# Side-chain swaps in a nanobody against a cysteine desulfurase associated protein

The target was a cysteine desulfurase associated protein from Ligilactobacillus saerimneri. The site was a mostly helical surface, mixing nonpolar and acidic side chains and bordered by loops and strands.

Target sequence: MAYTTEAQIKGDSQVYGLSPQIKRYSLLDVGFLELKNGKFQLERPLNPDAGKAAFYLKMTVNKDLKKFKLMTTTASGLQQVDIFKRNDPAMLEQLQYILAELLDRDILIKK

Starting nanobody (VHH, 113 residues): DVQLQASGGGSVQAGGSLRLSCVASQNISSFLLMGWYRQVPGSQRERVALIVGDIISYAGSVEGRFTISRDNAKNSIYLQMNNLKPEDSAVYYCRALSSRDYWGQGTQVTVSS

Structure prediction before any mutation:
């Protein structure tokens, strides 16, 4: 998957972009890890009460904070999954809560 | 800030119906999630019905009896509750999630046997 200026989670109609106000400290505050190559990566479980979670929200932001990836994946991060088709209200609620946090901290904006 | 005003609660006998309403102070089409939750004193607030995009989901205990809907023109969501049972008695709260999490003040539903 390529880095983009806009992204849409599989199964979701909402398109997101990076906030023009995005800051390194905001990324770190919400739990992104800064990688050795300067990119920032967030991995948040979508079903945290099952021991090791099966599904995650994954977001990676480029070093210059201009492009990103945003997806819901299996635990390995290798496959995108459509969690909207899984009819699991707890996972949907968790996904929306994480997205709301990213909007509140000026990391994402709605397009 | 979003304000949510819940109404429509009351007392009914088992088998009866009620319709709850929740009016938002701003455009509800912008929310990531809207829903109804309920709480009995001494228990945690439990999920009853959610709208996430085009997906509607219900708790198993109310499926087939309750219907959540929305009217974007009136900035409102509704919960039609049919075939009410005593175990449905609770304070019902509406919720809206945007960049922040908003809750209505609650409306009491009491179902007598």
């Amino acid at each position: 998957m390529a880095y983009t200026t806009e992204a849409q989670i599989k199964g979701d109609s909402q398109v997101y972009g990076l906030s023009p106000q995005i800051k390194r400290y905001s990324l770190l505050d919400v739990g992104f890890l800064e990688l050795k190559n300067g990119k920032f990566q967030l991995e948040r479980p979508l079903n945290p009460d099952a021991g090791k979670a099966a599904f995650y929200l994954k977001m990676t932001v480029n070093k210059d904070l201009k492009k990103f990836k945003l997806m819901t994946t299996t635990a390995s991060g290798l496959q995108q999954v459509d969690i909207f088709k899984r009819n699991d209200p707890a996972m949907l609620e968790q996904l929306q809560y994480i997205l709301a946090e990213l909007l509140d901290r000026d990391i994402l904006i709605k397009k | 800030d979003v304000q949510l005003q819940a109404s429509g609660g009351g007392s009914v006998q088992a088998g009866g119906s009620l319709r709850l309403s929740c009016v938002a102070s701003q455009n509800i089409s912008s929310f990531l999630l809207m829903g109804w939750y309920r709480q009995v004193p001494g228990s945690q607030r439990e999920r009853v019905a959610l709208i996430v995009g085009d997906i509607i989901s219900y708790a198993g205990s109310v499926e087939g009896r309750f219907t959540i809907s929305r009217d974007n023109a009136k900035n409102s969501i509704y919960l039609q509750m049919n075939n009410l049972k005593p175990e449905d008695s609770a304070v019902y709260y509406c919720r809206a999630l945007s960049s922040r999490d908003y809750w209505g003040q609650g409306t009491q539903v009491t179902v007598s046997s």

Every structure and outcome here was predicted, and none came from a binding measurement. Each candidate was built on the template, the best design up to that point. Swaps were always in the binder, and numbering ran sequentially along each chain, not by an antibody scheme.

## Candidate 1

Leu32 to Ile in CDR1 was paired with Ile55 to Thr in CDR2. Leu32 had nestled among target Gln96, Leu99, Ala100, Leu103 and Lys110, while Ile55 had rested on target Phe84.

The candidate scored far below the template, with no reliable pose. Isoleucine branches at the beta carbon, closer to the backbone than leucine, and may have fitted poorly, though threonine also offered Phe84 less nonpolar surface.

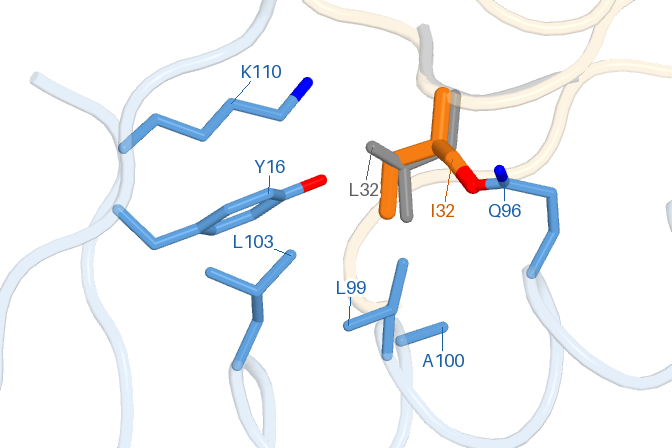
Leu32 to Ile near target Gln96, Leu99 and Leu103, with the old side chain gray, the new one orange and target residues blue. Throughout, dashed lines are the polar contacts of just the one model drawn; a bond that most other predictions lack is treated as absent in the text.

## Candidate 2

The swaps were Ser30 to Asn in CDR1 and Leu97 to Phe in CDR3. Ser30 had made a backbone hydrogen bond with target Lys110, and Leu97 had lain against target Gln96 and Ala100.

This pair scored far below the template, and the binder could not be placed with confidence. A rigid ring may have been too bulky against the helix, but neither swap was isolated.

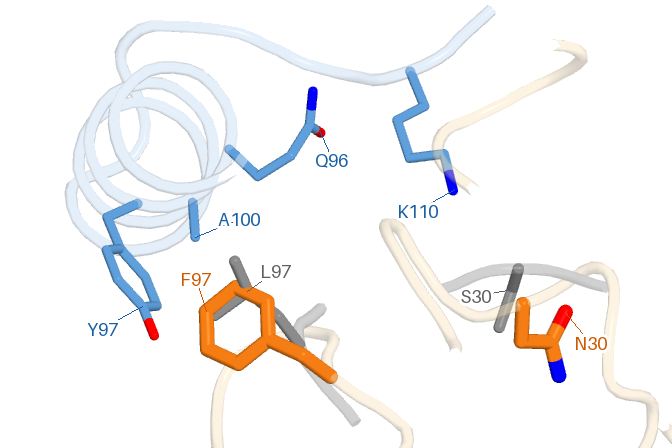
Leu97 to Phe and Ser30 to Asn, with target Gln96, Tyr97, Ala100 and Lys110.

## Candidate 3

Ile55 to Gln came with Ser99 to Pro in CDR3. Ile55 had touched target Phe84, and Ser99 had met target Leu103 and Asp104.

The result scored far below the template. The binder shifted: its Pro99 lay against target Pro45 and Pro48, its Gln55 grazed target Leu33, and its Leu32 lost target Leu99. Proline may have reshaped CDR3, or polar glutamine may have suited Phe84 poorly.

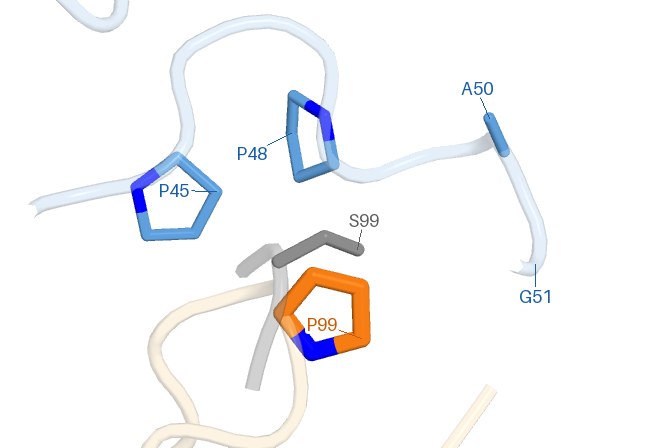
Ser99 to Pro near target Pro45 and Pro48, with the old binder laid onto the new pose.

## Candidate 4

This candidate combined Leu33 to Ile in CDR1 with Ser99 to Gly. Binder Leu33 had leaned on target Glu93 and Gln96, and Ser99 on target Leu103 and Asp104.

It scored far below the template and gave no dependable pose. Altered branching beside the helix and a looser CDR3 were both plausible causes.

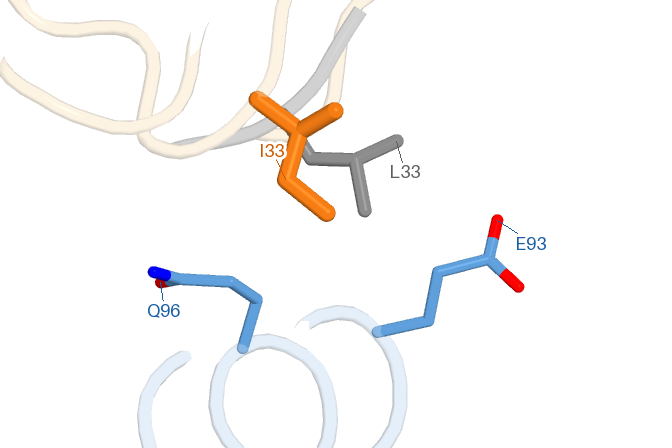
Leu33 to Ile beside target Glu93 and Gln96.

## Candidate 5

Leu32 to Gln was tried with Ser99 to Leu. Leu32 had occupied the patch around target Leu99 and Ala100, and Ser99 had sat against target Leu103 and Asp104.

The design scored below the template. Gln32 hydrogen-bonded to target Gln96 and Lys110 and still touched target Leu103, but no longer target Leu99 or Ala100. Binder Leu99 kept the serine's partners, and framework Tyr37 and Arg47 gained packing against target Glu93. The new hydrogen bonds probably did not repay the lost nonpolar contact.

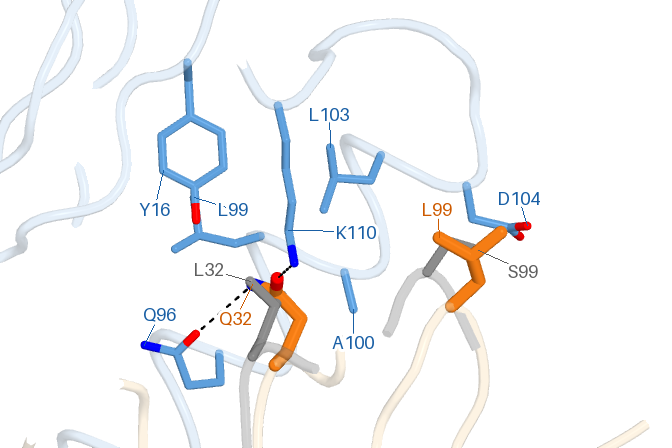
Leu32 to Gln and Ser99 to Leu, with target Gln96, Leu103, Asp104 and Lys110.

## Candidate 6

Leu32 to Ile was combined with Ser57 to Ile in CDR2. Leu32 had spanned the target surface from Gln96 to Lys110, whereas Ser57 had only brushed target Asn87 and Pro89.

Together they scored far below the template, leaving the pose uncertain. Suspicion fell on Ile32, the swap shared with candidate 1.

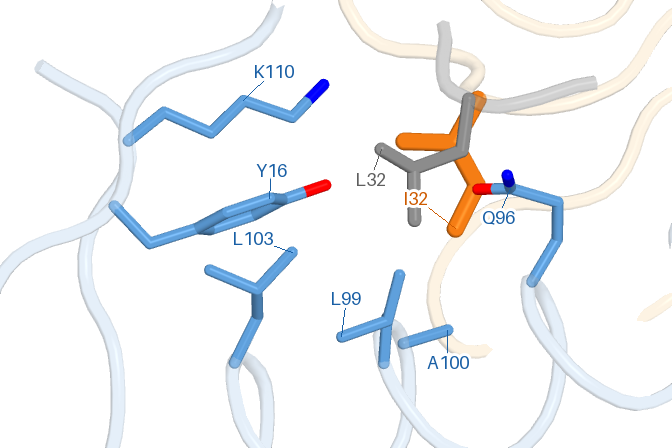
Leu32 to Ile among target Tyr16, Leu99, Ala100 and Leu103.

## Candidate 7

The swaps were Leu32 to Val and Leu97 to Ala. Both leucines had contacted target Gln96 and Ala100, with Leu32 also reaching target Leu99, Leu103 and Lys110.

This version scored far below the template, and no trustworthy pose emerged. Shortening both side chains likely left the helix poorly covered around Ala100.

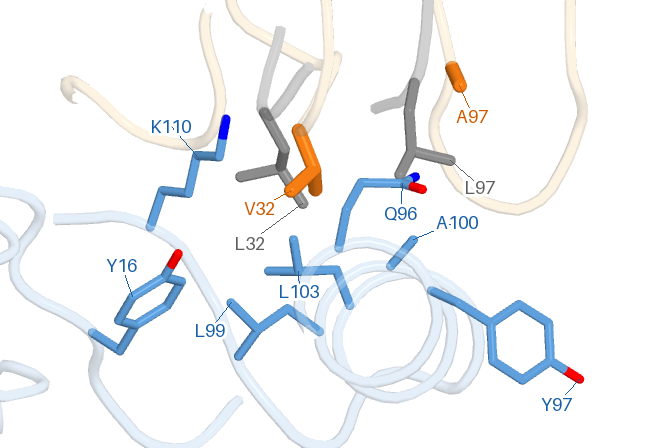
Leu32 to Val and Leu97 to Ala, with target Gln96, Tyr97, Leu99 and Ala100.

## Candidate 8

Ser57 to Tyr accompanied Arg100 to His in CDR3. Ser57 had been in marginal contact with target Asn87 and Pro89, and Arg100 had formed a salt bridge with target Asp104.

The candidate scored above the template, and both swaps were carried forward. Tyr57 settled against target Pro89, while His100 scarcely reached Asp104. Binder Arg47 and Leu50 gained packing with target Glu93, as did binder Leu97 with target Tyr97. Aromatic rings pair well with proline, and the added packing may have outweighed the lost salt bridge, although the swaps' contributions were not separated.

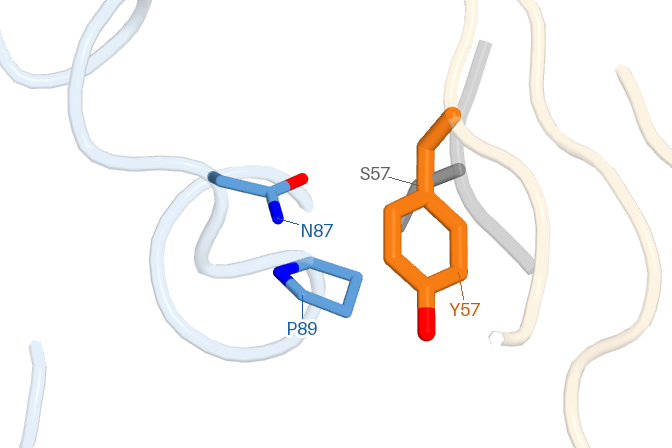
Ser57 to Tyr beside target Asn87 and Pro89.

## Candidate 9

The only swap was Leu33 to Tyr, at a position that had pressed against target Glu93 and Gln96.

On its own, this change scored far below the template. With no credible pose, contacts could not explain it, but the larger ring may have crowded the binder side chains gathered around Glu93.

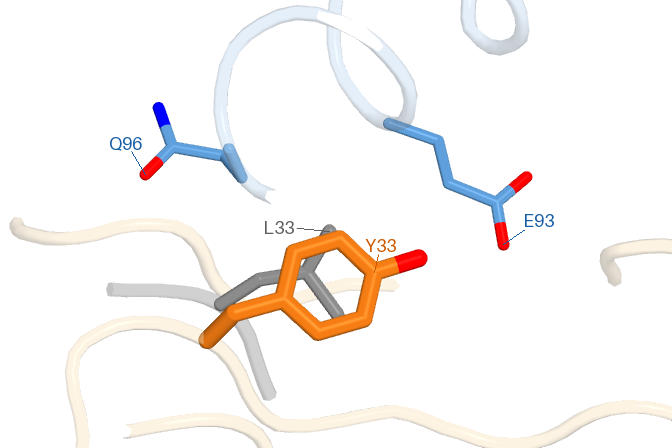
Leu33 to Tyr with target Glu93 and Gln96.

## Candidate 10

Neighbouring CDR1 residues changed, Phe31 to Tyr and Leu32 to Val. Phe31 had just skimmed target Lys110, while Leu32 had sat in the patch around target Leu99 and Leu103.

The pair scored far below the template, and its placement was unresolved. Given the peripheral position of Phe31, valine's shorter reach seemed the likelier cause.

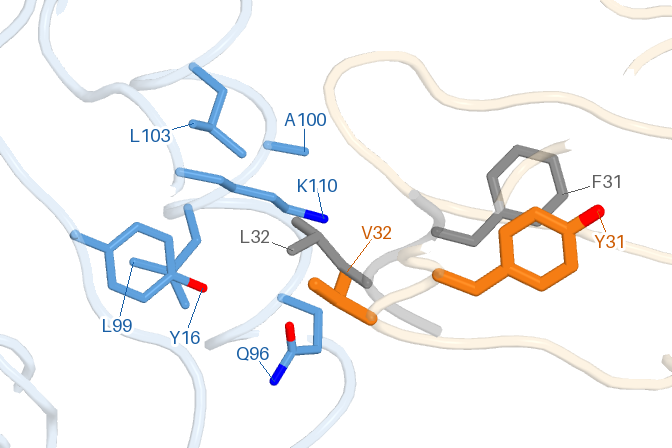
Phe31 to Tyr and Leu32 to Val near target Leu99, Leu103 and Lys110.

## Candidate 11

Leu32 to Thr was joined by Asp54 to Gln in CDR2. Leu32 had contacted target Gln96, Leu99, Ala100, Leu103 and Lys110, and Asp54 had lightly touched target Ser13.

The design scored far below the template. Thr32 made only a hydrogen bond to target Gln96, and Gln54 found no lasting partner. Threonine was probably too short and polar to replace leucine's packing.

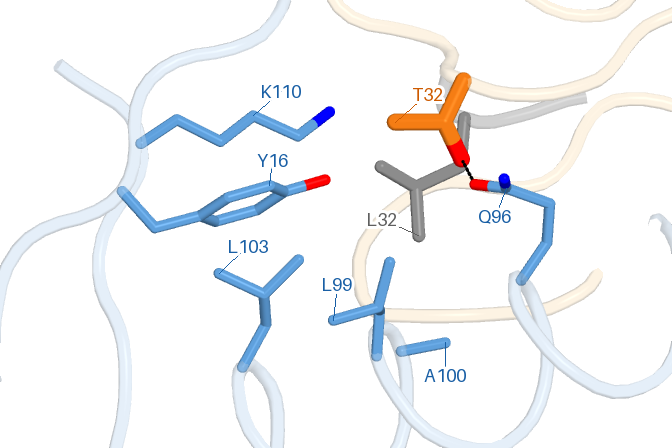
Leu32 to Thr with target Gln96, Leu99, Ala100 and Leu103.

## Candidate 12

Gly53 to Ser in CDR2 was paired with Ser99 to Leu. Gly53 had made no consistent target contact, and Ser99 in this template had rested on target Asp104.

This combination scored above the template and replaced it. Ser53 hydrogen-bonded to target Asp12, and binder Leu99 covered target Leu103 as well as Asp104. Binder Leu32 gained a backbone hydrogen bond with target Gln96, while binder Val52 and Tyr57 reached target Leu92 and Asn87, respectively.

A hydroxyl facing a carboxylate and a leucine facing a leucine could each have helped. Because Ser99 to Leu was also in candidate 5, Gln32 looked the likelier liability there.

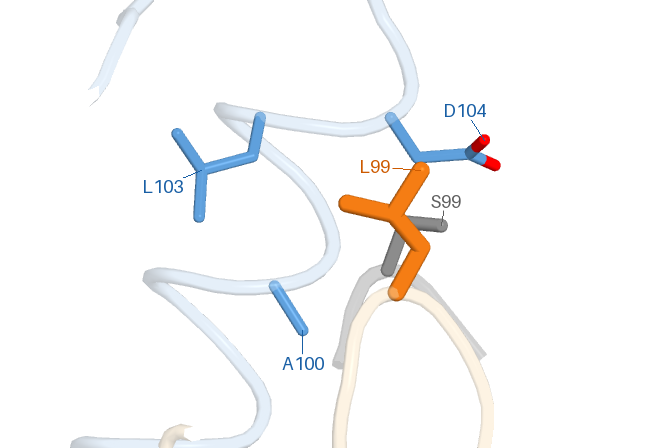
Ser99 to Leu beside target Ala100, Leu103 and Asp104.

## Candidate 13

The swaps were Leu32 to Ile and Ile55 to Asn. Leu32 had held its usual patch plus the backbone hydrogen bond with target Gln96, and Ile55 had touched target Phe84.

The candidate scored far below the template, without a convincing pose. As in candidate 1, beta branching at position 32, a polar group facing Phe84, or both may have been responsible.

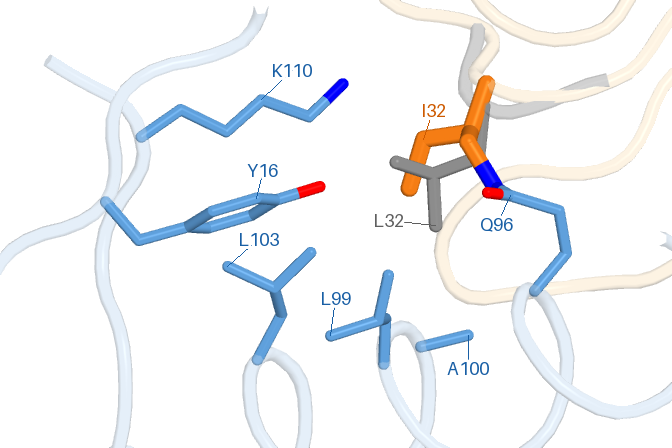
Leu32 to Ile near target Gln96, Leu103 and Lys110.

## Candidate 14

Leu32 to Ile came with His100 to Arg, which restored the starting residue. Leu32 had lain along the target helix from Gln96 to Leu103, and His100 had hardly met target Asp104.

It scored far below the template and could not be positioned reliably. Arginine had been accommodated in the starting interface, so isoleucine was the stronger suspect.

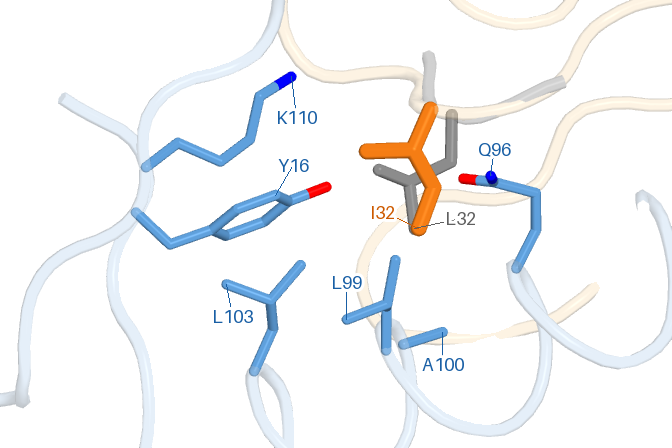
Leu32 to Ile with target Tyr16, Gln96, Leu99 and Ala100.

## Candidate 15

Ile55 to Trp was made alone. The isoleucine had contacted only target Phe84.

The tryptophan version scored above the template and became the new one. Trp55 spread across target Phe84, Asn87, Pro89 and Leu92, and hydrogen-bonded to Asn87. Binder Val52 traded target Leu92 for Phe84, and binder Ser53 gained a hydrogen bond to target Ser13. Binder Tyr57 lost target Asn87, and binder Leu32 lost its backbone bond with target Gln96.

The gain belonged to this swap, probably because the broad indole covered nonpolar surface beyond isoleucine's reach while also offering a hydrogen-bond donor.

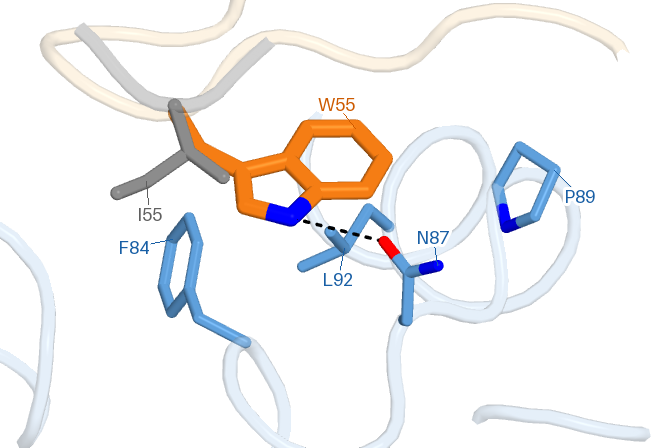
Ile55 to Trp among target Phe84, Asn87, Pro89 and Leu92.

## Candidate 16

Leu32 to Val was combined with Asp54 to Tyr. Leu32 had touched target Gln96, Leu99, Ala100, Leu103 and Lys110, and Asp54 had hydrogen-bonded to target Ser13.

The result scored far below the template. Val32 retained only target Gln96, and Tyr54 lay against Ser13 without the hydrogen bond. Binder Val52 lost target Phe84, and the hydrogen bonds from binder Ser53 and Trp55 to target Ser13 and Asn87 disappeared. Valine appeared too short, and tyrosine may have unsettled CDR2.

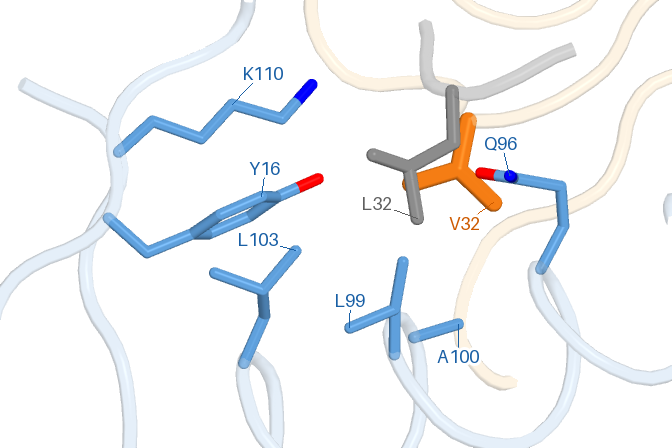
Leu32 to Val near target Gln96, Leu99, Leu103 and Lys110.

## The final design

Candidate 15 was the best overall, carrying Gly53 to Ser, Ile55 to Trp, Ser57 to Tyr, Ser99 to Leu and Arg100 to His. It scored far above the start, and its interface was predicted with confidence.

Final sequence: DVQLQASGGGSVQAGGSLRLSCVASQNISSFLLMGWYRQVPGSQRERVALIVSDWIYYAGSVEGRFTISRDNAKNSIYLQMNNLKPEDSAVYYCRALSLHDYWGQGTQVTVSS

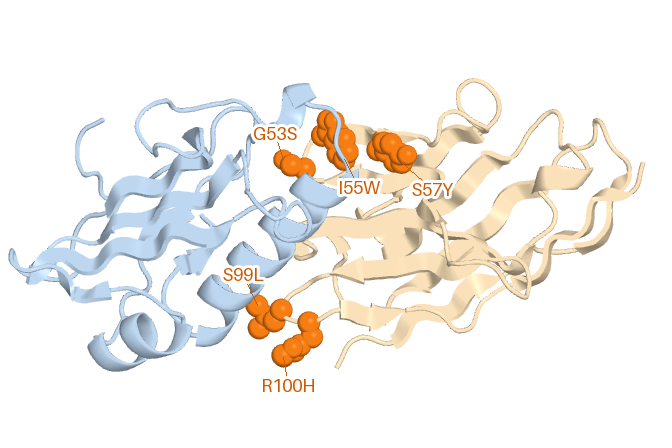
The whole final complex, with the target pale blue, the binder pale orange and side chains that differ from the start as orange spheres.

## What the predictions favored

Along the target helix, the predictions favored leucines at binder positions 32, 33 and 97. Every candidate with isoleucine, valine or threonine at 32 scored far below its template, and the one with glutamine scored below. Although that position never changed alone, the pattern suggested a need for leucine's reach, shape and nonpolar character. Target Glu93 was met by salt bridges from binder Arg47 and Arg95 and a hydrogen bond from binder Tyr37, none of which was varied.

Around this core, the best-isolated preference was tryptophan at binder position 55, facing target Phe84, Pro89 and Leu92. Paired swaps also supported an aromatic ring at 57 against target Pro89, a small hydrogen-bond donor at 53 near target Asp12, and leucine at 99 against target Leu103. The salt bridge from binder position 100 appeared dispensable.

The predictions argued against tyrosine at binder position 33 and beta-branched or polar residues at 32. Less certainly, they disfavored isoleucine at 33, small or amide-bearing polar residues at 55, replacing Asp54, resizing Leu97, and proline or glycine at 99.